# Mutating a helical minibinder against an Aha1-like domain

A tryptophan at the end of a helix, followed directly by two glycines, was the landmark of this site: a large aromatic ring beside a stretch of bare backbone. The target was an Activator of Hsp90 ATPase homologue 1/2-like C-terminal domain-containing protein from Chloroflexota.

Target sequence: MSSVAVERSIWIAAPRERVWRAITEADQIMRWWGGDHWEISALEVGGQIKFGDPNDLMIARIAALEPPRRFVIEWPPQEQYHSIAMFTSYVLEEENGGTRLTVTETGFESLPDDIRQQRVEQTARGYAQVLESLKAYLERA

Starting binder, 64 residues: SMGEEFKALAKLFKEKGAPEWMVKKLRKYAKIYKKLGVESEEDLSEEAQSFLRFARWYLYFFLP

The predicted pose of the binder on its target:
């Protein structure tokens, strides 16, 4: 079975430390992801990221944390599509006076064959939008 | 119009099995912005713009 991943990168005119804080602090995540409820229980491996509605929270887990370079999130399995978790990796590299942020999501091989391509394409579009929102947030004039 | 945009999203979210709180919130914004006649995303309140961003990525990541 071949590994399938979505990968997108974006360059941001901000120091790596500022980008790091934007993706790891709940009050900042709320500003570029949107919504009105985000919590991080602890910024450490095993910490929980909770968001959505206070009475119906989505919960993800911090799988890896290497400040200020690498942040990995484990998303819970979706009952209707697959039995294993999905993983999102954010890697930050200094580049040309700013930051190159690369996001990679893995775990698509567990999806049924008939929806896998659609999920890959939708996820790629999602990260393209979300990364532009992050860039706009950090580069505000 | 932004009222029609929120209405279309609410219908789509309902059809795709989204949590009811999201459908209700999209319908609420649809009613508000149909009444106000707002045509551009930048003219929405900051709260509405924030939720629209949230809903769009939710659609891409969590709905079939």
């Amino acid at each position: 079975m071949s590994s399938v991943a979505v990968e997108r990168s974006i360059w941001i005119a901000a120091p790596r430390e500022r980008v790091w804080r934007a993706i790891t602090e709940a009050d900042q995540i709320m500003r570029w992801w949107g919504g009105d409820h985000w919590e991080i229980s602890a910024l450490e491996v095993g910490g929980q990221i909770k968001f959505g509605d206070p009475n119906d929270l989505m919960i993800a887990r911090i799988a890896a944390l290497e400040p200020p370079r690498r942040f990995v999130i484990e998303w819970p399995p979706q009952e209707q599509y697959h039995s294993i978790a999905m993983f999102t990796s954010y890697v930050l590299e200094e580049e040309n006076g700013g930051t190159r942020l690369t996001v990679t999501e893995t775990g698509f091989e567990s999806l049924p064959d008939d929806i896998r391509q659609q999920r890959v394409e939708q996820t790629a579009r999602g990260y393209a939008q979300v990364l532009e929102s992050l860039k706009a947030y950090l580069e505000r004039a | 119009s932004m009222g029609e945009e929120f209405k279309a999203l609410a219908k789509l979210f309902k059809e795709k099995g989204a949590p009811e709180w999201m459908v209700k919130k999209l319908r609420k914004y649809a009613k508000i912005y149909k009444k106000l006649g707002v045509e551009s995303e930048e003219d929405l309140s900051e709260e509405a713009q924030s939720f629209l961003r949230f809903a769009r990525w939710y659609l891409y990541f969590f709905l079939p």

Everything said here about structure and binding comes from computation, with nothing measured.

The binder's third helix lay against that tryptophan, target W33, and its neighbours G34 and G35, while the second helix contributed W21 and K25. Each candidate was made from, and compared with, the best design so far, called the template.

1. After S50Y/P64M, the binder showed a large loss in predicted affinity. Binder S50, in the third helix, had hydrogen-bonded to the backbone of target G35, while the terminal P64 only grazed the target. The candidate had no reliable pose. Tyrosine may have crowded the glycine loop, but the two mutations were not separated.

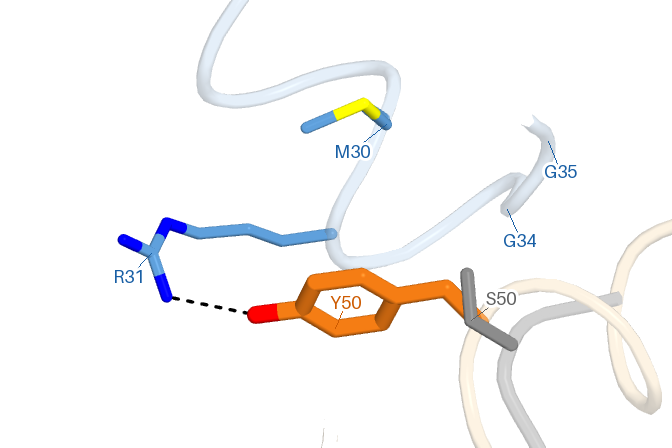
S50Y beside target M30, R31, G34 and G35, with the old side chain gray, the new one orange and target residues blue. Throughout, dashed lines are the polar contacts of just the one model drawn; some don't hold up in repeat predictions, and the text doesn't count them.

2. In a word, predicted binding with R56K/F62Y was worse. Binder F62, at the end of the third helix, had rested against target F51, M58 and W75; tyrosine kept only M58. Binder position 56 lost a faint contact with target Q129. A hydroxyl may suit that hydrophobic patch poorly, though the lysine could also have contributed.

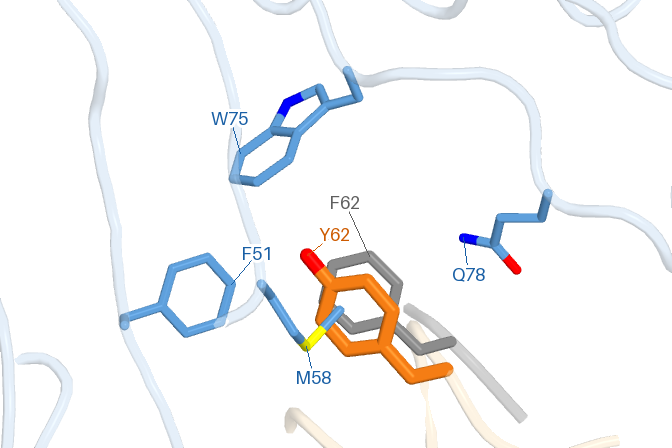
F62Y with target F51, M58, W75 and Q78.

3. The thing to know about F54H was that it weakened the modelled interaction. Binder F54, midway along the third helix, had covered target G34, G35 and F51, whereas histidine covered only G35. The smaller, more polar ring probably made a poorer lid for this surface.

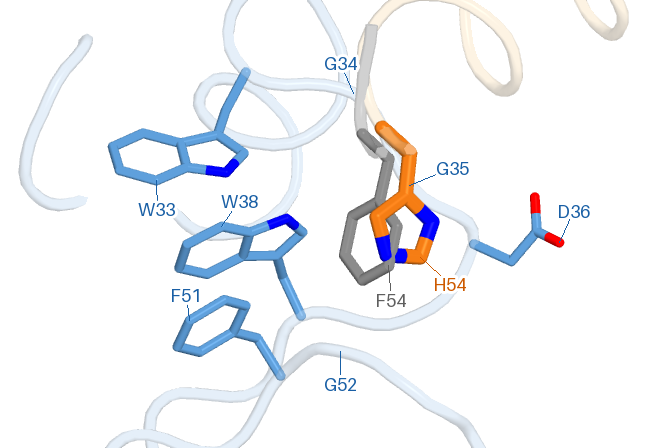
F54H with target W33, G34, G35, W38 and F51.

4. Given K25R, the model expected diminished binding. Both lysine and arginine formed a salt bridge from the binder's second helix to target D36, so the contacts did not explain the loss.

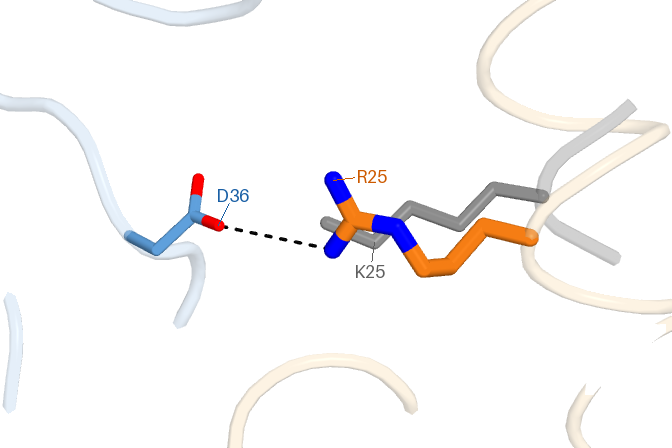
K25R with target D36.

5. F54N brought a steep fall in predicted affinity. The ring that had lain over target G34, G35 and F51 became a short amide, and no dependable pose emerged. Together with the histidine result, this suggested a need for a broad nonpolar face here.

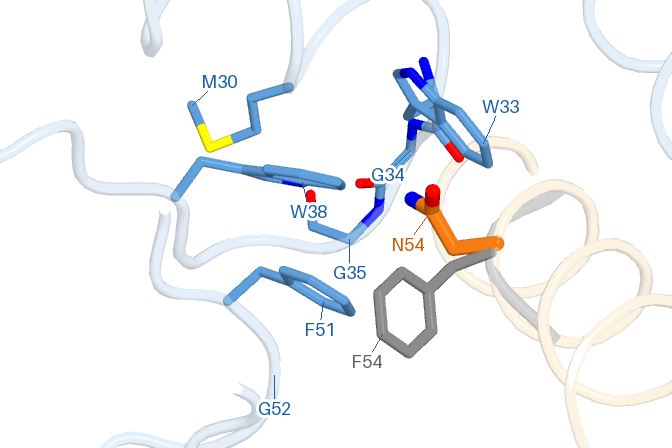
F54N laid onto the template's pose, with target W33, G34, G35, W38 and F51.

6. The computed verdict on R53M was much worse. Binder R53, in the third helix, had hydrogen-bonded to the backbone of target R31; methionine cannot donate such a bond and only brushed the area around target W33. Binder W57 and F61 also lost contacts with W33, so the arginine may have helped seat the helix.

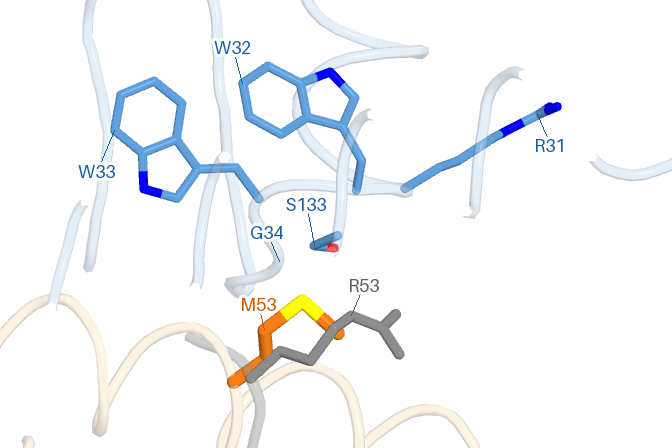
R53M with target R31, W32, W33, G34 and S133.

7. F62P greatly weakened the predicted interaction. The ring against target F51, M58 and W75 was gone, and the binder could not be placed with confidence. Proline also lacks a backbone NH and may have distorted the helix end.

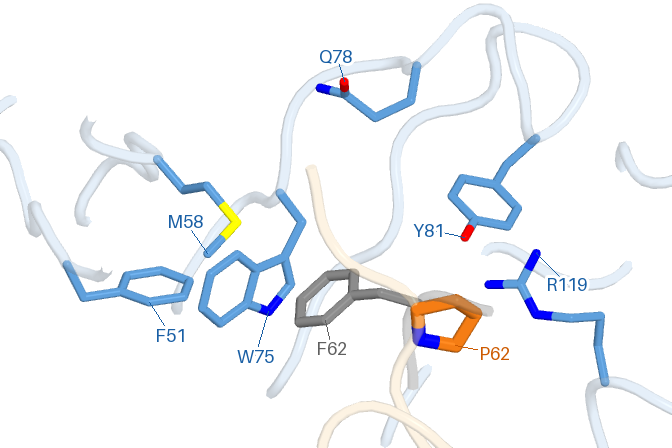
F62P with target F51, M58, W75 and nearby residues.

8. With Y60T, binding was expected to decline. Binder Y60, late in the third helix, had lain along target Q122, R125 and G126, with a backbone hydrogen bond to target R119. Threonine made only glancing contacts, and binder L63 lost its bond to target Q122. A short, branched side chain apparently could not cover this target helix.

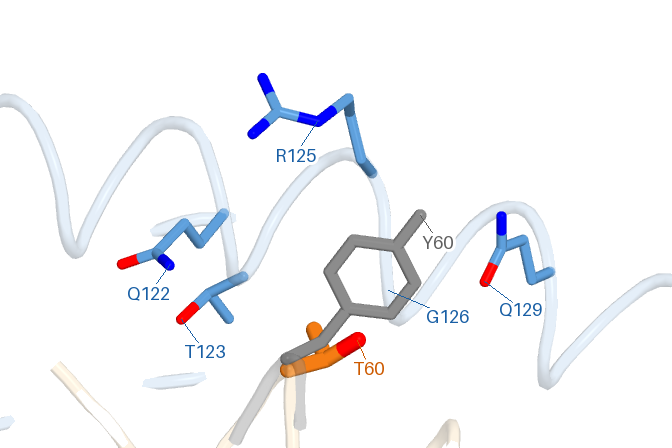
Y60T with target Q122, T123, R125, G126 and Q129.

9. After R53G, predicted affinity dropped sharply. Glycine had no side chain to reach the backbone of target R31, and no convincing pose was found. As with methionine, the lost hydrogen bond may have mattered, and glycine also tends to loosen helices.

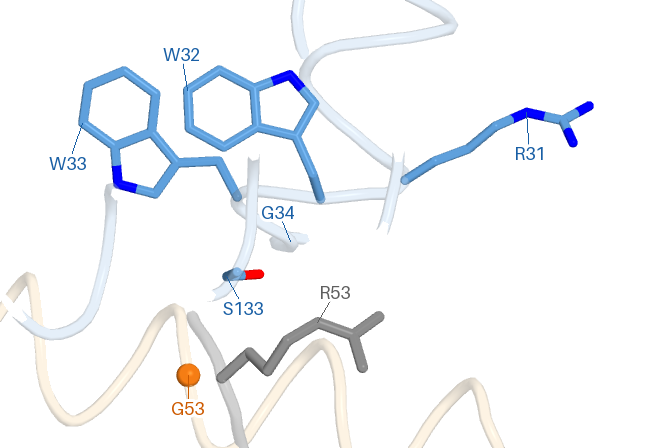
R53G with target R31, W32, W33, G34 and S133.

10. S50T was, in short, far worse for modelled binding. Serine had made two kinds of hydrogen bond to the backbone of target G35, one through its own backbone. Threonine retained a hydroxyl yet gave no trustworthy pose. So close an approach probably left no room for an extra methyl, which would also fit the tyrosine candidate.

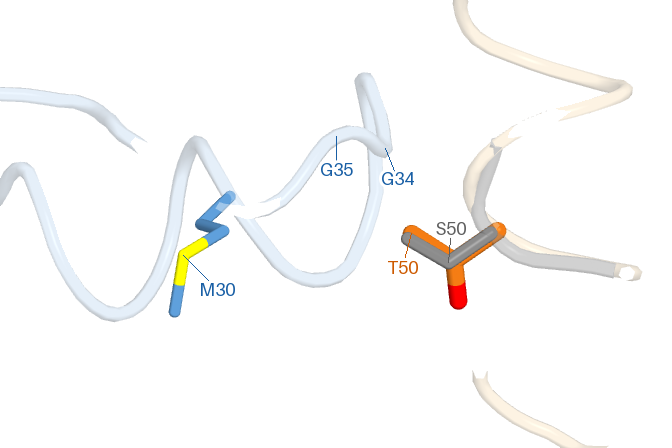
S50T laid onto the template's pose, with target M30, G34 and G35.

11. The main point about L59H/Y60N was that it weakened the computed interaction. Binder position 59 skimmed target Q122 before and after. N60 kept the backbone bond to target R119 and added a hydrogen bond to Q129, but no longer lay against Q122 or R125. The new bond may not have repaid the lost ring, though neither mutation was tested alone.

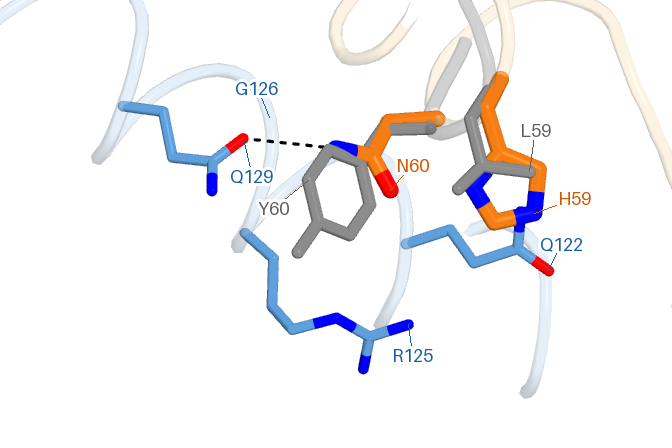
L59H/Y60N with target Q122, R125, G126 and Q129.

12. Given F62L, the model anticipated poorer binding. Leucine held target M58 but let go of F51 and W75. Hydrophobicity alone seemed insufficient, perhaps because a flat ring was needed to reach both target aromatics.

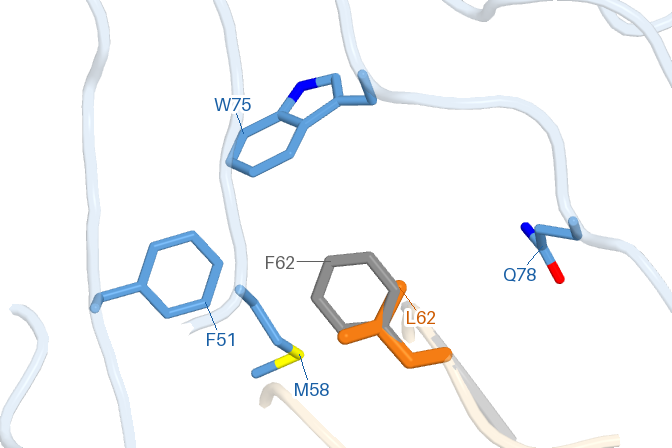
F62L with target F51, M58, W75 and Q78.

13. F51L/F62R lowered the predicted affinity. The binder's own F51 had only grazed target G35, and leucine made no steady contact. R62 kept target M58 while losing target F51 and W75. A charge probably suited this patch badly, although the pair could not be disentangled.

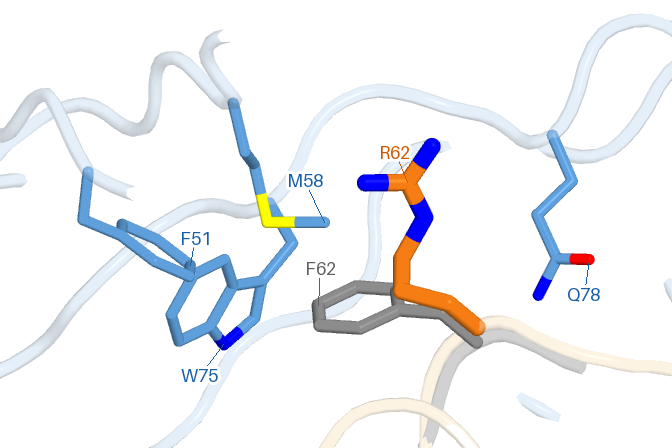
F62R with target F51, M58, W75 and Q78.

14. The one-word summary of W57M was better, by prediction. Binder W57, in the third helix, had hydrogen-bonded to the backbone of target W33 and contacted W33, W38, F51 and V130. Methionine gave up the bond and lay against target W33, Q129 and V130. Meanwhile, binder R53 and F54 gained packing against W33, suggesting that a slimmer residue let its neighbours settle in. This candidate became the template.

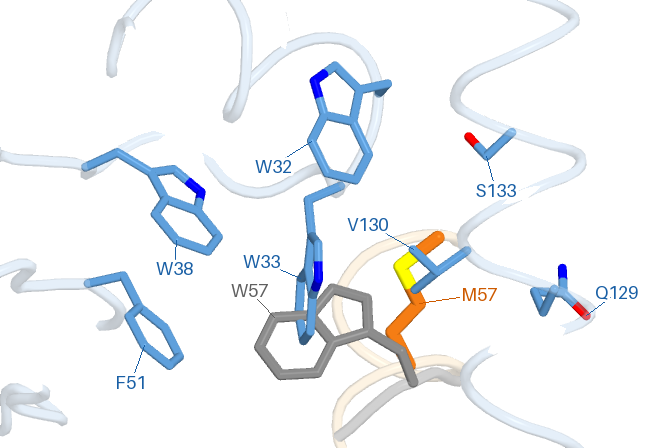
W57M with target W33, W38, F51, Q129 and V130.

15. L59D strengthened the modelled interaction and was carried forward. Leucine and aspartate alike made only marginal contact with target Q122 from the binder's third helix, so the contacts offered no explanation for the gain.

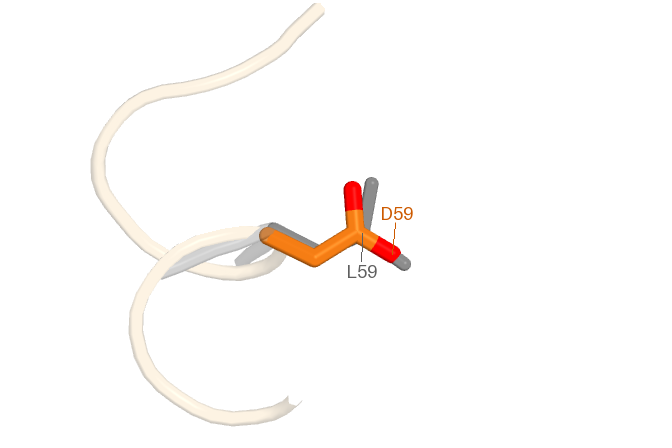
L59D, with no target residue close enough to be drawn.

16. With Y60H/L63V, the expected binding was greatly diminished. Binder Y60 and L63, the latter in the tail, had both made backbone hydrogen bonds to target R119. Those bonds disappeared, as did that of binder F61, and H60 no longer rested on target R125. Backbone bonds to target Q122 and new contacts with target Y81 apparently did not compensate. Either mutation could have been responsible.

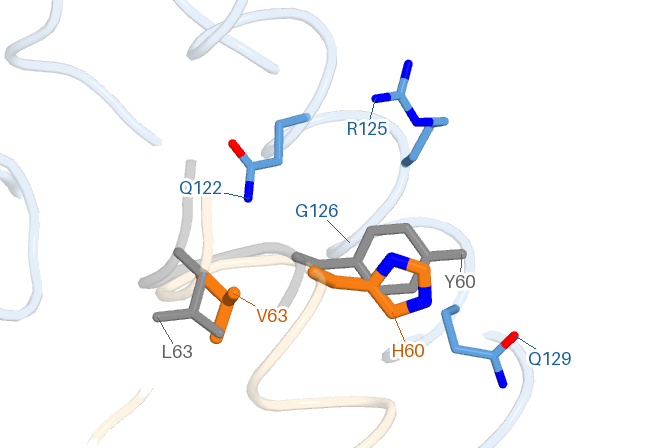
Y60H/L63V with target Q122, R125, G126 and Q129.

17. After F62I, the binder showed a large predicted loss of affinity. In this template, binder F62 touched target W33 as well as F51, M58 and W75; isoleucine reached only M58. Like leucine, it probably lacked the shape to span the patch.

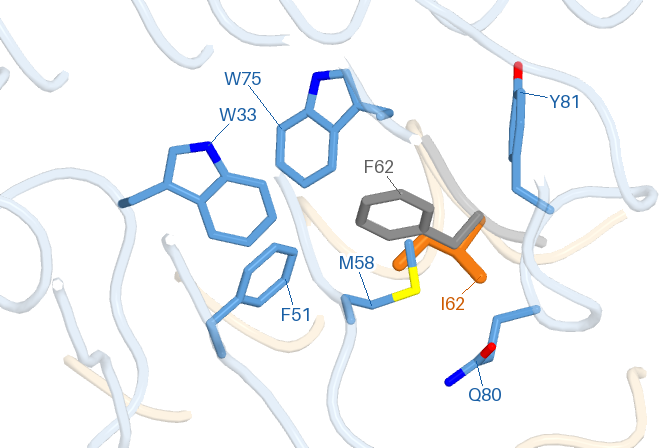
F62I with target W33, F51, M58, W75 and nearby residues.

18. Put briefly, M57F/Y58W was better in the model. Binder F57 kept methionine's contacts with target W33, Q129 and V130 and added S133. Next door, binder W58 extended tyrosine's contact with target M58 to target F51, while binder F54 gained target W38. Broader aromatic coverage plausibly helped, though neither mutation could be credited alone. Both entered the template.

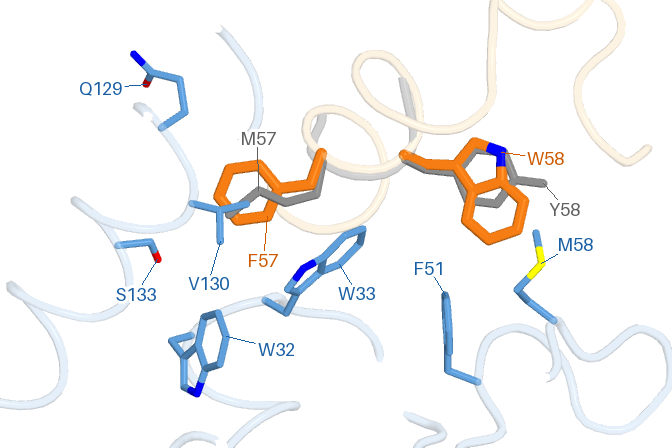
M57F/Y58W with target W33, F51, M58, Q129, V130 and S133.

19. The thing to note about F57R/F61L was that it severely weakened the predicted interaction. Binder R57 formed hydrogen bonds to target S133 and the backbone of W32 and W33, but lost packing against Q129 and S133. L61 kept phenylalanine's contacts with target W33, T123, G126 and Y127, yet lost V130. Burying a charge, shrinking position 61, or both may have outweighed the new bonds.

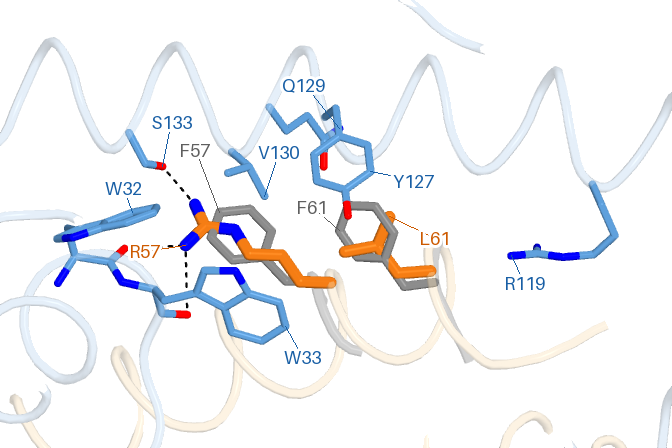
F57R/F61L with target W32, W33, Y127, Q129, V130 and S133.

The best design overall was candidate 18, which differed from the start by W57F/Y58W/L59D. It was predicted to bind far better than the starting binder, with a confidently modelled interface.

Final sequence: SMGEEFKALAKLFKEKGAPEWMVKKLRKYAKIYKKLGVESEEDLSEEAQSFLRFARFWDYFFLP

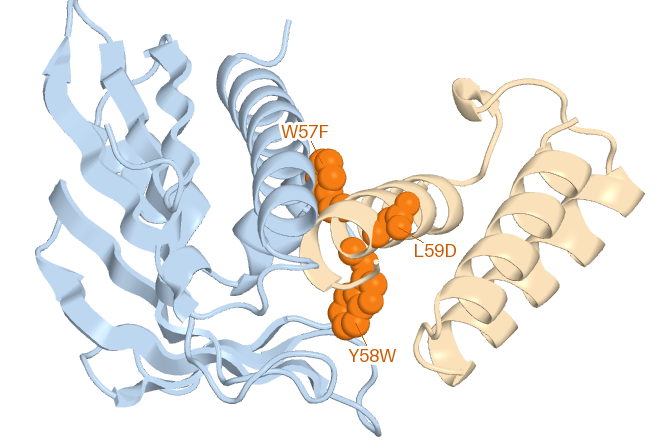
The final complex, with the target pale blue, the binder pale orange and side chains that differ from the start as orange spheres.

For this target, the predictions favored a helix presenting aromatic faces around target W33. Binder F54 covered the glycine loop, F57 and F61 lay against target W33 and V130, and W58 and F62 met target F51 and M58, with F62 also reaching W75. Position 57 favored a nonpolar residue smaller than tryptophan, and no replacement tried for F54 or F62 matched phenylalanine.

Around that core, the predictions favored a small serine at binder position 50 against target G35, arginine at 53, lysine at 25 opposite target D36, and tyrosine at 60 along target R125 and G126, with nearby backbone bonds to target R119 and Q122. Aspartate was preferred at the peripheral position 59, for unclear reasons. They argued against adding bulk at 50, shrinking the rings at 54, 60 or 62, and trading nonpolar coverage for polar or charged groups, even when these made new hydrogen bonds.